# Mutating an antibody against YjbR

The target is the YjbR protein from Sphingomonadales, possibly a single domain of it: MKDWAAVADYALSLPETEASTSYGQPAIKTRGKMFVSTGHVDGSFHVRSPHDEKAVLIATDPDSFWQTAHYETWPGLLVRYGTHDPERVACVIARAWWDQASARQRKAYGDRP

The starting design is an antibody Fv: VH: QVQLQESGPGLVAPSQSLSITCTVSGFSLTMYAINWVRQPPGKGLEWLGMINIKGEPYYNSALKSRLSISKDNSKSQVFLKMNSLHTDDTARYYCARVGGLALGYWGQGTTLTVSS VL: DIVLTQSPASLSASVGETVTITCRASGNVLGILAWYQQKQGKSPQLLVYYASNLADGVPSRFSGSGSGTQYSLKINSLQPDDFGSYYCQHLTGRAATFGGGTKLEIK

In silico complex, binder last:
Amino acid sequence: MKDWAAVADYALSLPETEASTSYGQPAIKTRGKMFVSTGHVDGSFHVRSPHDEKAVLIATDPDSFWQTAHYETWPGLLVRYGTHDPERVACVIARAWWDQASARQRKAYGDRP
Amino acid sequence: QVQLQESGPGLVAPSQSLSITCTVSGFSLTMYAINWVRQPPGKGLEWLGMINIKGEPYYNSALKSRLSISKDNSKSQVFLKMNSLHTDDTARYYCARVGGLALGYWGQGTTLTVSS
Amino acid sequence: DIVLTQSPASLSASVGETVTITCRASGNVLGILAWYQQKQGKSPQLLVYYASNLADGVPSRFSGSGSGTQYSLKINSLQPDDFGSYYCQHLTGRAATFGGGTKLEIK
């Protein structure tokens, strides 16, 4: 995904999503809960990711997935724009949406992506 | 290469129903929403509705009672249906894919004439 | 629902002039505002997305600006090929809405 507009195109195609802001940055939310944002780091966007899952993402594709020291204690992941595996990035975004979703949304959606 | 192509009946009588098919290529309907837009002759663009990646449709509130949008992901097809046609429904009908937080990719459109 | 009010509805200008078309939103659209060019008999083509980014292949004489509820499209050094209609548009995850359009005629 080459830029924030491309990330947001995909994120807004997920159920019950809206554009908003989070800590002064463009963000996409589901029912008021943020799952992706531009964040504060040029060339990357921020996505929610559980610690065990982001550890695997960083270990298997460090050119795409990384974190700052701040995120070592928070379930946040940085993703570089223009990665070679946009489908994997889309899966990470869809998981972030699902993890923020209500029980009703999850039931309507189906299995966690 | 992203492509969209509309296919419809061309001419329909009033009170009948419209069915238009949008066939897409170069992307998956599981990754991007599809929007429907129409343009009456000599007039502006009117959004009709959309279908998200999970197949949930949303409609223009003024037309909602007459519209149905569905898709078949495996056939790469999106379907627009409109009931109870009026002569005012005469327009060029487009399908479009999101891109750039906008409708970045458009079909060439198909013309519907509603005439008695 | 967001309503977009586009002005002017029509505009005549000479080759080489600079023109500005405006789009006012009924509420904050967070920079999610696009501009399209439509030539007669053709599909709309994206010019500007996310308020100020040029779409691929769009000449640099086109520019978009604005934030919140107020947005503009500027065309510097008008060319004969710039004749046509221009639309602004806002998109959400559930809806899109278009401005009423501006017809640009080259004198």

The site follows a target helix through A5, D9 and S13, a loop around P15, and a strand bearing A19 and S20, with Y109 nearby. Numbering is sequential along each chain. Every structure here, and every gain, loss or tie, is a computational estimate rather than a measurement. Each candidate is built on the incumbent, the best design so far.

## Heavy-chain M31H, K54W and G100W

Heavy-chain M31 rests on target Y10, K54 lies against P15 and hydrogen-bonds to Y109's backbone, and G100's backbone bonds to D9. Does this candidate retain, exceed or fall short of the incumbent's predicted binding?

It falls far short, with no reliable pose. The added rings may crowd the interface, but no mutation can be singled out.

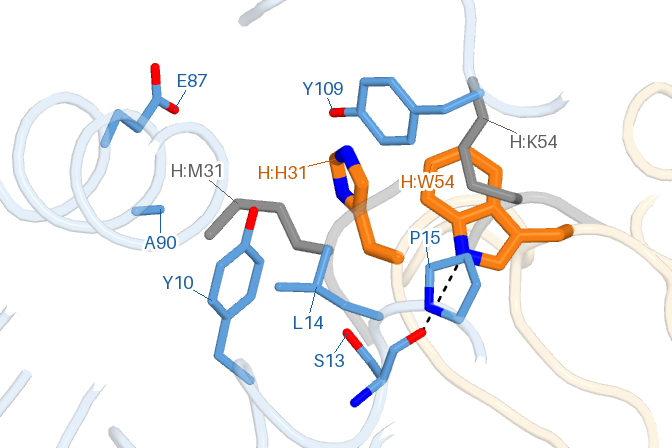
Heavy-chain K54W and M31H near target Y10, P15 and Y109, with old side chains gray, new ones orange and target residues blue. In every panel, a dashed line is a polar contact in that particular model; some don't hold up in repeat predictions, and the text doesn't count them.

## Heavy-chain N52D and G100A, light-chain Y49K

Heavy-chain N52 grazes target S13 and P15, and G100 bonds to D9. Light-chain Y49 hydrogen-bonds to target D3 and covers A5. Is an improvement predicted?

No, a large step backward, and the placement is uncertain. Lysine could complement target D3, but evidently does not rescue this combination.

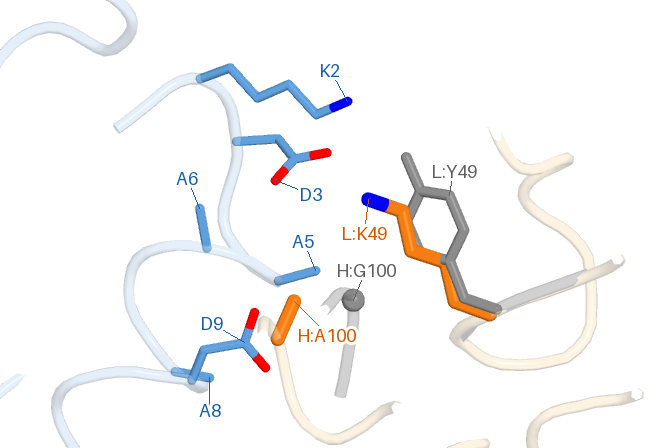
Heavy-chain G100A and light-chain Y49K, overlaid on the earlier pose, near target D3, A5 and D9.

## Heavy-chain I53V, V98L and L101S

Heavy-chain I53 touches target Y10, S13 and L14, pairing backbones with S13. V98 skims D9 and S13, while L101 covers A5 and A8 and bonds to D9. Which way would predicted binding move?

Sharply downward, with no dependable pose. Serine may be too small and polar to cover the target's alanines.

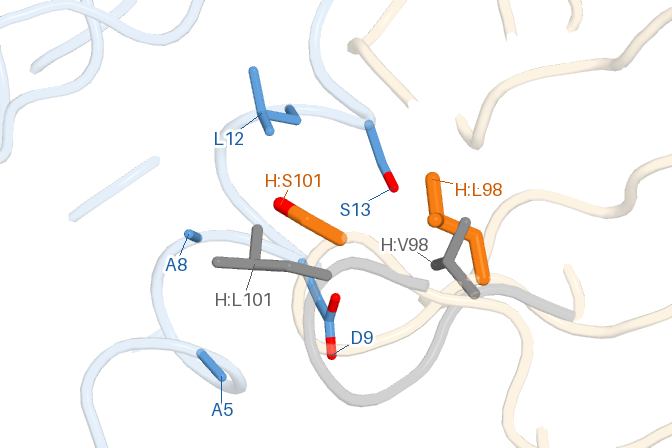
Heavy-chain L101S and V98L, overlaid on the earlier pose, near target A5, A8 and D9.

## Heavy-chain L101M and A102E, light-chain L30N

Heavy-chain L101 sits on target A5 and A8, and A102 brushes D9. Light-chain L30 meets target A19 and S20. Is modelled binding retained, exceeded or reduced?

It is greatly reduced, and the docking is unresolved. The new glutamate might repel target D9, while asparagine gives up hydrophobic surface.

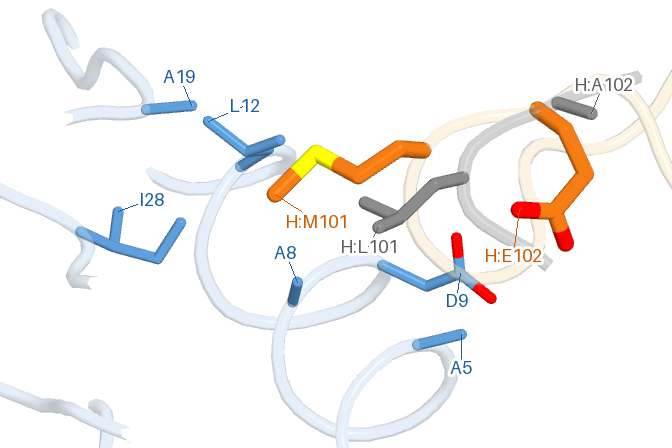
Heavy-chain L101M and A102E, overlaid on the earlier pose, near target A8 and D9.

## Heavy-chain G100S, light-chain L30I and Y49R

Heavy-chain G100 bonds to target D9. Light-chain L30 contacts target A19 and S20, and Y49 contacts D3 and A5. Is this predicted to beat the incumbent?

No, it fares far worse and finds no convincing pose. Another positive charge replaces the light-chain tyrosine, though the cause remains open.

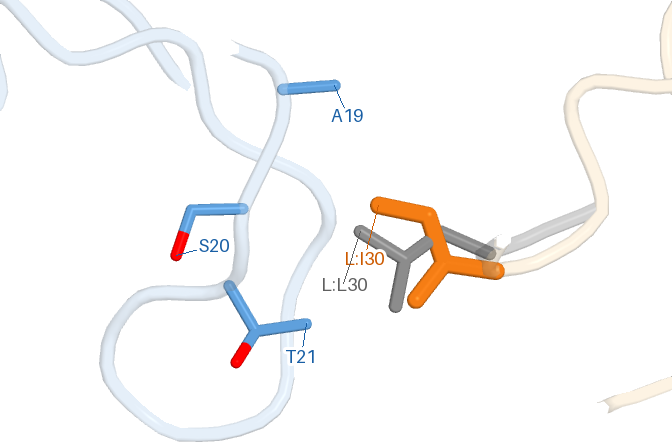
Light-chain L30I, overlaid on the earlier pose, near target A19 and S20.

## Heavy-chain I34V and Y58E, light-chain G31N

Heavy-chain Y58 just reaches target E16, while heavy-chain I34 and light-chain G31 make no lasting target contact. Where would these mutations take predicted binding?

Upward, and all three carry forward in the new incumbent. None of the new residues steadily touches the target, so the contacts do not explain the gain.

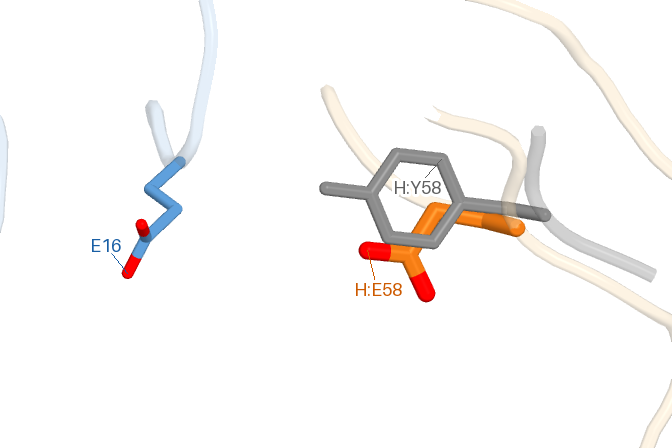
Heavy-chain Y58E near target E16.

## Heavy-chain V98P and L101S, light-chain Y49E

Heavy-chain V98 leans on target D9, and L101 on A5 and A8. Light-chain Y49 bonds to target D3. Does predicted binding match, surpass or trail the incumbent's?

It trails badly, without a credible pose. Proline could distort CDR-H3, serine sheds hydrophobic surface, and glutamate may repel target D3.

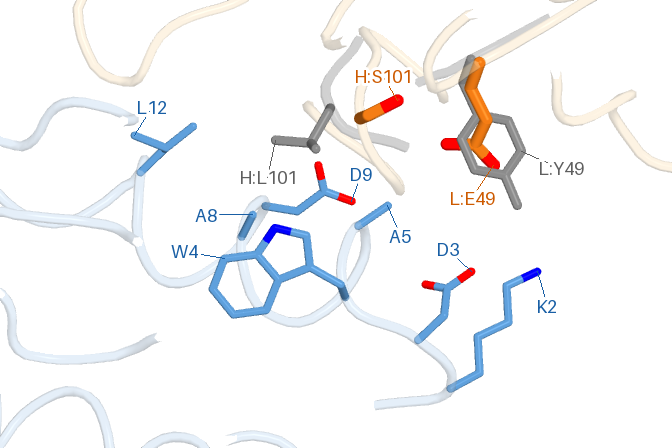
Heavy-chain L101S and light-chain Y49E, overlaid on the earlier pose, near target D3, A5 and A8.

## Heavy-chain M31L and G100P, light-chain D56L

Heavy-chain M31 lies against target Y10 and A90, and G100's backbone bonds to D9. Light-chain D56 grazes target K2. Should we expect an improvement?

No, a steep predicted decline, with the placement in doubt. Proline lacks a backbone amide hydrogen, so it plausibly forfeits the bond to target D9.

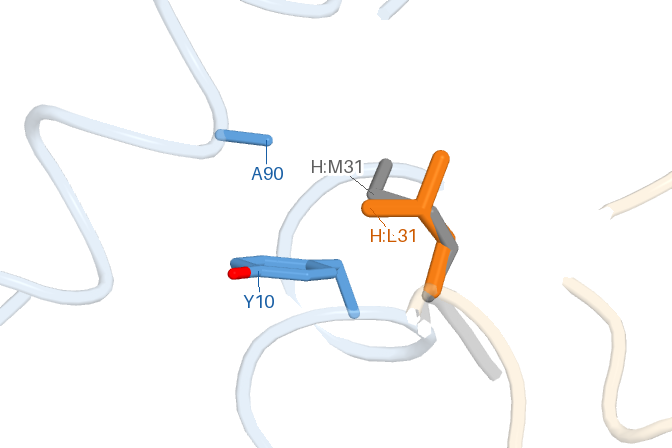
Heavy-chain M31L, overlaid on the earlier pose, near target Y10 and A90.

## Heavy-chain I53V and K54A, light-chain I32Y

Heavy-chain I53 contacts target S13 and L14, and K54 contacts P15 and Y109. Light-chain I32 hardly reaches target A19. In which direction would modelled binding shift?

Upward, making this the incumbent, with all three mutations kept. Heavy-chain V53 preserves its contacts, and A54 keeps its packing while losing the hydrogen bond to target Y109. Light-chain Y32 lies against target A19 and S20 and bonds to S20's backbone, while light-chain G93 gains a backbone bond with target T17. Tyrosine's reach and hydroxyl probably suit this strand, though the credit is shared.

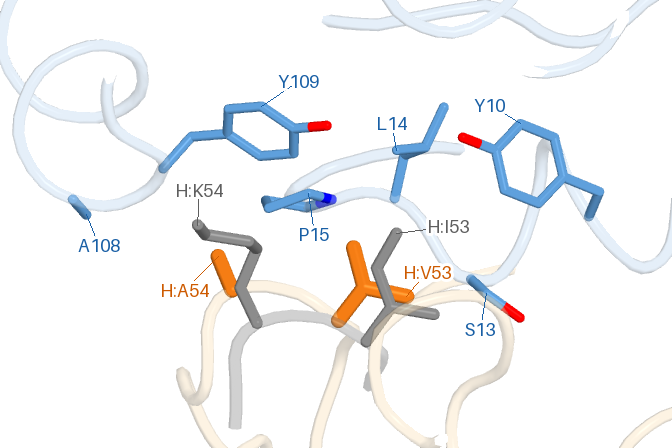
Heavy-chain I53V and K54A near target S13, L14, P15 and Y109.

## Heavy-chain L101F, light-chain Y32F and Y50A

Heavy-chain L101 covers target A5 and A8. Light-chain Y32 bonds to target S20, and Y50 rests on P26. Does predicted binding hold, rise or fall?

It falls a long way, and no trustworthy pose emerges. Losing the light-chain hydroxyl at 32 and ring at 50 may weaken the hold on the target's strands.

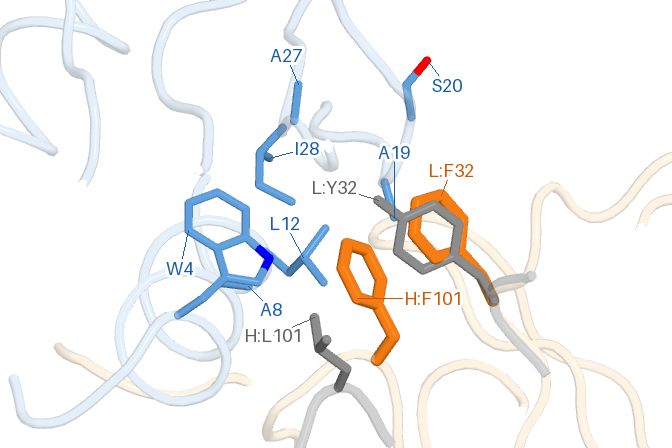
Heavy-chain L101F and light-chain Y32F, overlaid on the earlier pose, near target A8, A19 and S20.

## Heavy-chain N52W and V98I, light-chain Y32D

Heavy-chain N52 touches target P15, and V98 touches D9. Light-chain Y32 engages target A19 and S20. Is the candidate predicted to be better?

No, much worse. Heavy-chain W52 spreads across target S13 to E16 and I98 adds L12, but light-chain D32 only skims A19, and heavy-chain A54 leaves target P15. The added packing apparently cannot offset what is lost.

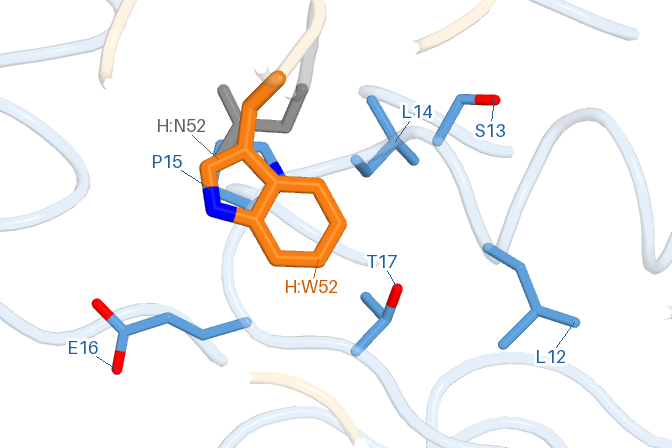
Heavy-chain N52W near target S13, L14, P15 and E16.

## Heavy-chain E56L

Heavy-chain E56 forms a salt bridge with target R104 and touches A108. With leucine there, which way would predicted binding go?

Probably nowhere, so the incumbent stays. The leucine meets target P15 and A108, while heavy-chain L101 slips off target A5. Hydrophobic packing may compensate for the salt bridge, or the bridge may contribute little.

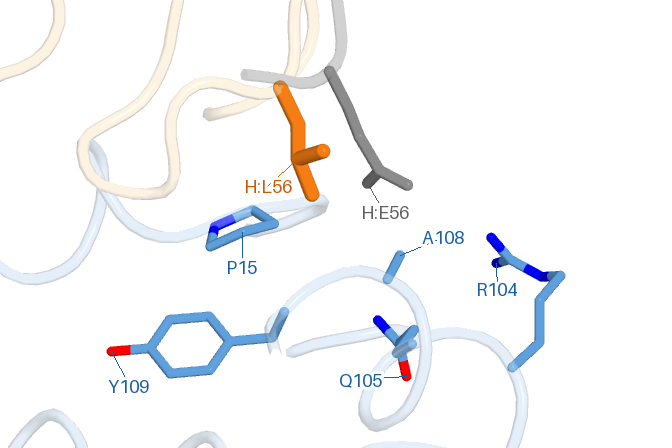
Heavy-chain E56L near target P15, R104 and A108.

## Heavy-chain G100Q

Heavy-chain G100 hydrogen-bonds to target D9 through its backbone. Does glutamine retain, exceed or fall short of the incumbent's predicted binding?

It exceeds it and is carried forward. The backbone bond persists and no new contact explains the gain. Glycine is evidently dispensable, so the earlier losses involving this position may reflect the particular replacements or their companion mutations.

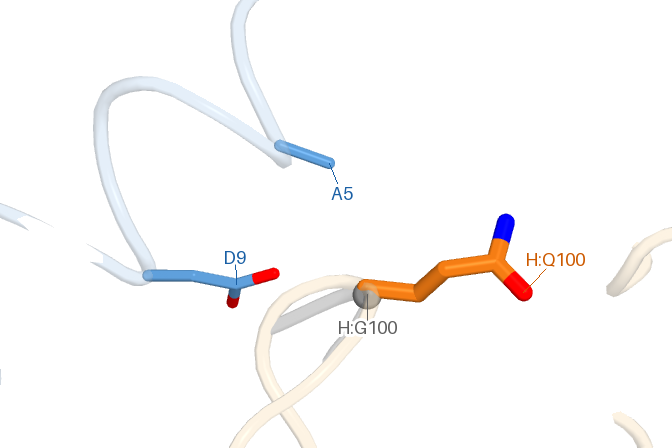
Heavy-chain G100Q near target A5 and D9.

## Heavy-chain Y32S, V98F and A102F

Heavy-chain Y32 lies on target D9 and Y10, V98 touches D9, and A102 brushes it. Is this a predicted improvement?

No, roughly equal, and the incumbent stands. Heavy-chain S32 only grazes target S13, F102 still brushes D9, and L101 leaves A5 and A8. However, heavy-chain F98 reaches target L12 and E58 bonds to E16's backbone, perhaps balancing those losses.

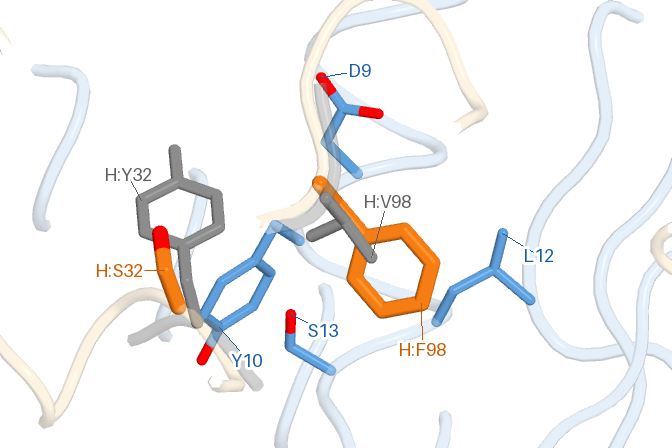
Heavy-chain V98F and Y32S near target D9, Y10 and L12.

## Heavy-chain A54K, light-chain Y32I and A95S

Heavy-chain A54 meets target P15 and Y109. Light-chain Y32 holds target A19 and S20, while A95 has no persistent contact. Where would predicted binding head?

Far downward. Heavy-chain K54 regains its bond to target Y109, but light-chain I32 scarcely reaches A19, and S95 adds no contact. This suggests, without isolating it, that the light-chain tyrosine matters more than the lysine's hydrogen bond.

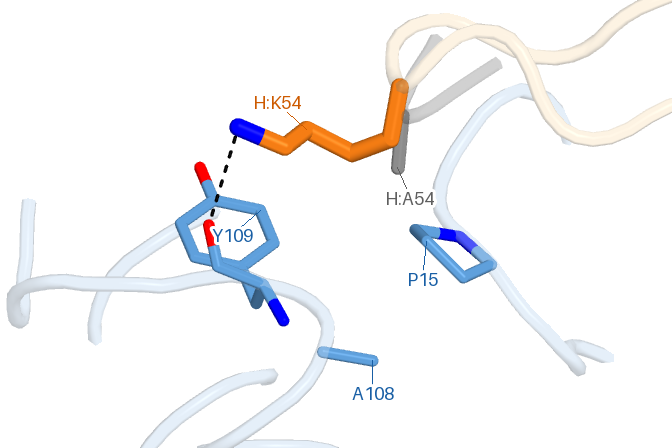
Heavy-chain A54K near target P15, A108 and Y109.

## Heavy-chain G99N, light-chain Y32M and G93I

Heavy-chain G99 skims target D9. Light-chain Y32 bonds to target S20, and G93 pairs backbones with T17. Is modelled binding maintained, raised or lowered?

It is greatly lowered, and the pose is unreliable. Methionine lacks tyrosine's hydroxyl, and a bulky isoleucine could obstruct the backbone pairing.

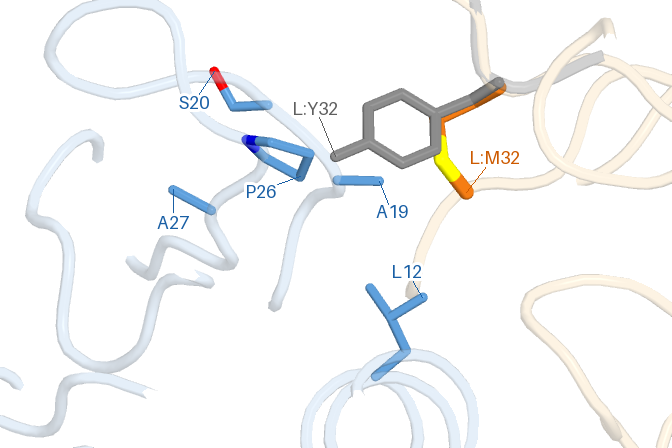
Light-chain Y32M, overlaid on the earlier pose, near target A19 and S20.

## Heavy-chain A33T and E56M, light-chain Y50S

Heavy-chain A33 nestles against target S13 and bonds to it, while E56 pairs with R104 but sits near the like-charged E16. Light-chain Y50 touches target P26. Is a gain predicted?

No, a large setback, and the pose shifts. Heavy-chain T33 only grazes target S13, M56 meets P15, and M31 and Y32 leave Y10. Light-chain S50 just reaches target A5. Since heavy-chain 56 tolerates leucine, crowding at heavy-chain 33 or the missing light-chain ring seems the likelier cause.

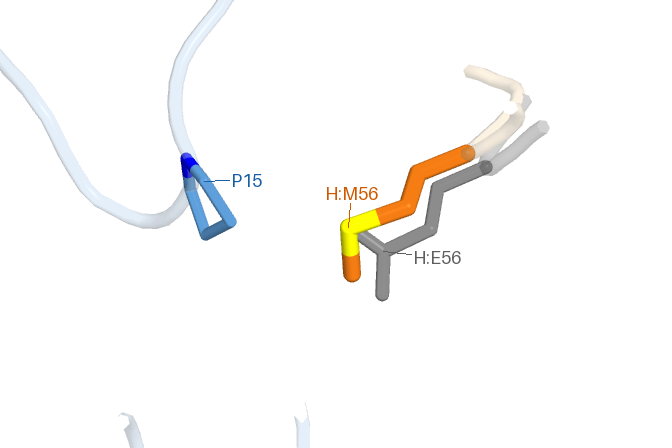
Heavy-chain E56M near target P15, with the old binder overlaid on the new pose.

## What the predictions favor

The overall best is the heavy-chain G100Q candidate: VH: QVQLQESGPGLVAPSQSLSITCTVSGFSLTMYAVNWVRQPPGKGLEWLGMINVAGEPEYNSALKSRLSISKDNSKSQVFLKMNSLHTDDTARYYCARVGQLALGYWGQGTTLTVSS VL: DIVLTQSPASLSASVGETVTITCRASGNVLNYLAWYQQKQGKSPQLLVYYASNLADGVPSRFSGSGSGTQYSLKINSLQPDDFGSYYCQHLTGRAATFGGGTKLEIK

It carries heavy-chain I34V, I53V, K54A, Y58E and G100Q with light-chain G31N and I32Y. Its interface is confidently modelled, and its predicted binding far exceeds the starting design's.

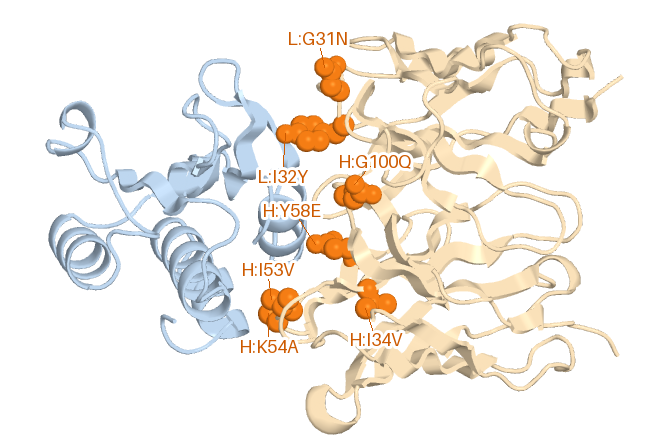
The final complex, with the target pale blue, the binder pale orange and side chains that differ from the start as orange spheres.

The predictions favor backbone hydrogen bonds from heavy-chain 100 and 101 to target D9, and from heavy-chain 33 and 53 to target S13. Glutamine suits heavy-chain 100, and the best design has compact hydrophobic residues around it and along the helix and loop: heavy-chain A33, V53, A54 and L101, with M31 covering target Y10. Heavy-chain 56 accepts either glutamate or leucine.

On the target's strands, the models favor light-chain tyrosines at 32, reaching target S20, and at 50, against target P26, with light-chain G93 pairing with target T17.

The cautions are less certain because they come from combined mutations. Predicted binding drops in every candidate that replaces light-chain Y32 or Y50, charges light-chain 49, changes heavy-chain L101 or puts proline in CDR-H3, so these are the changes to avoid.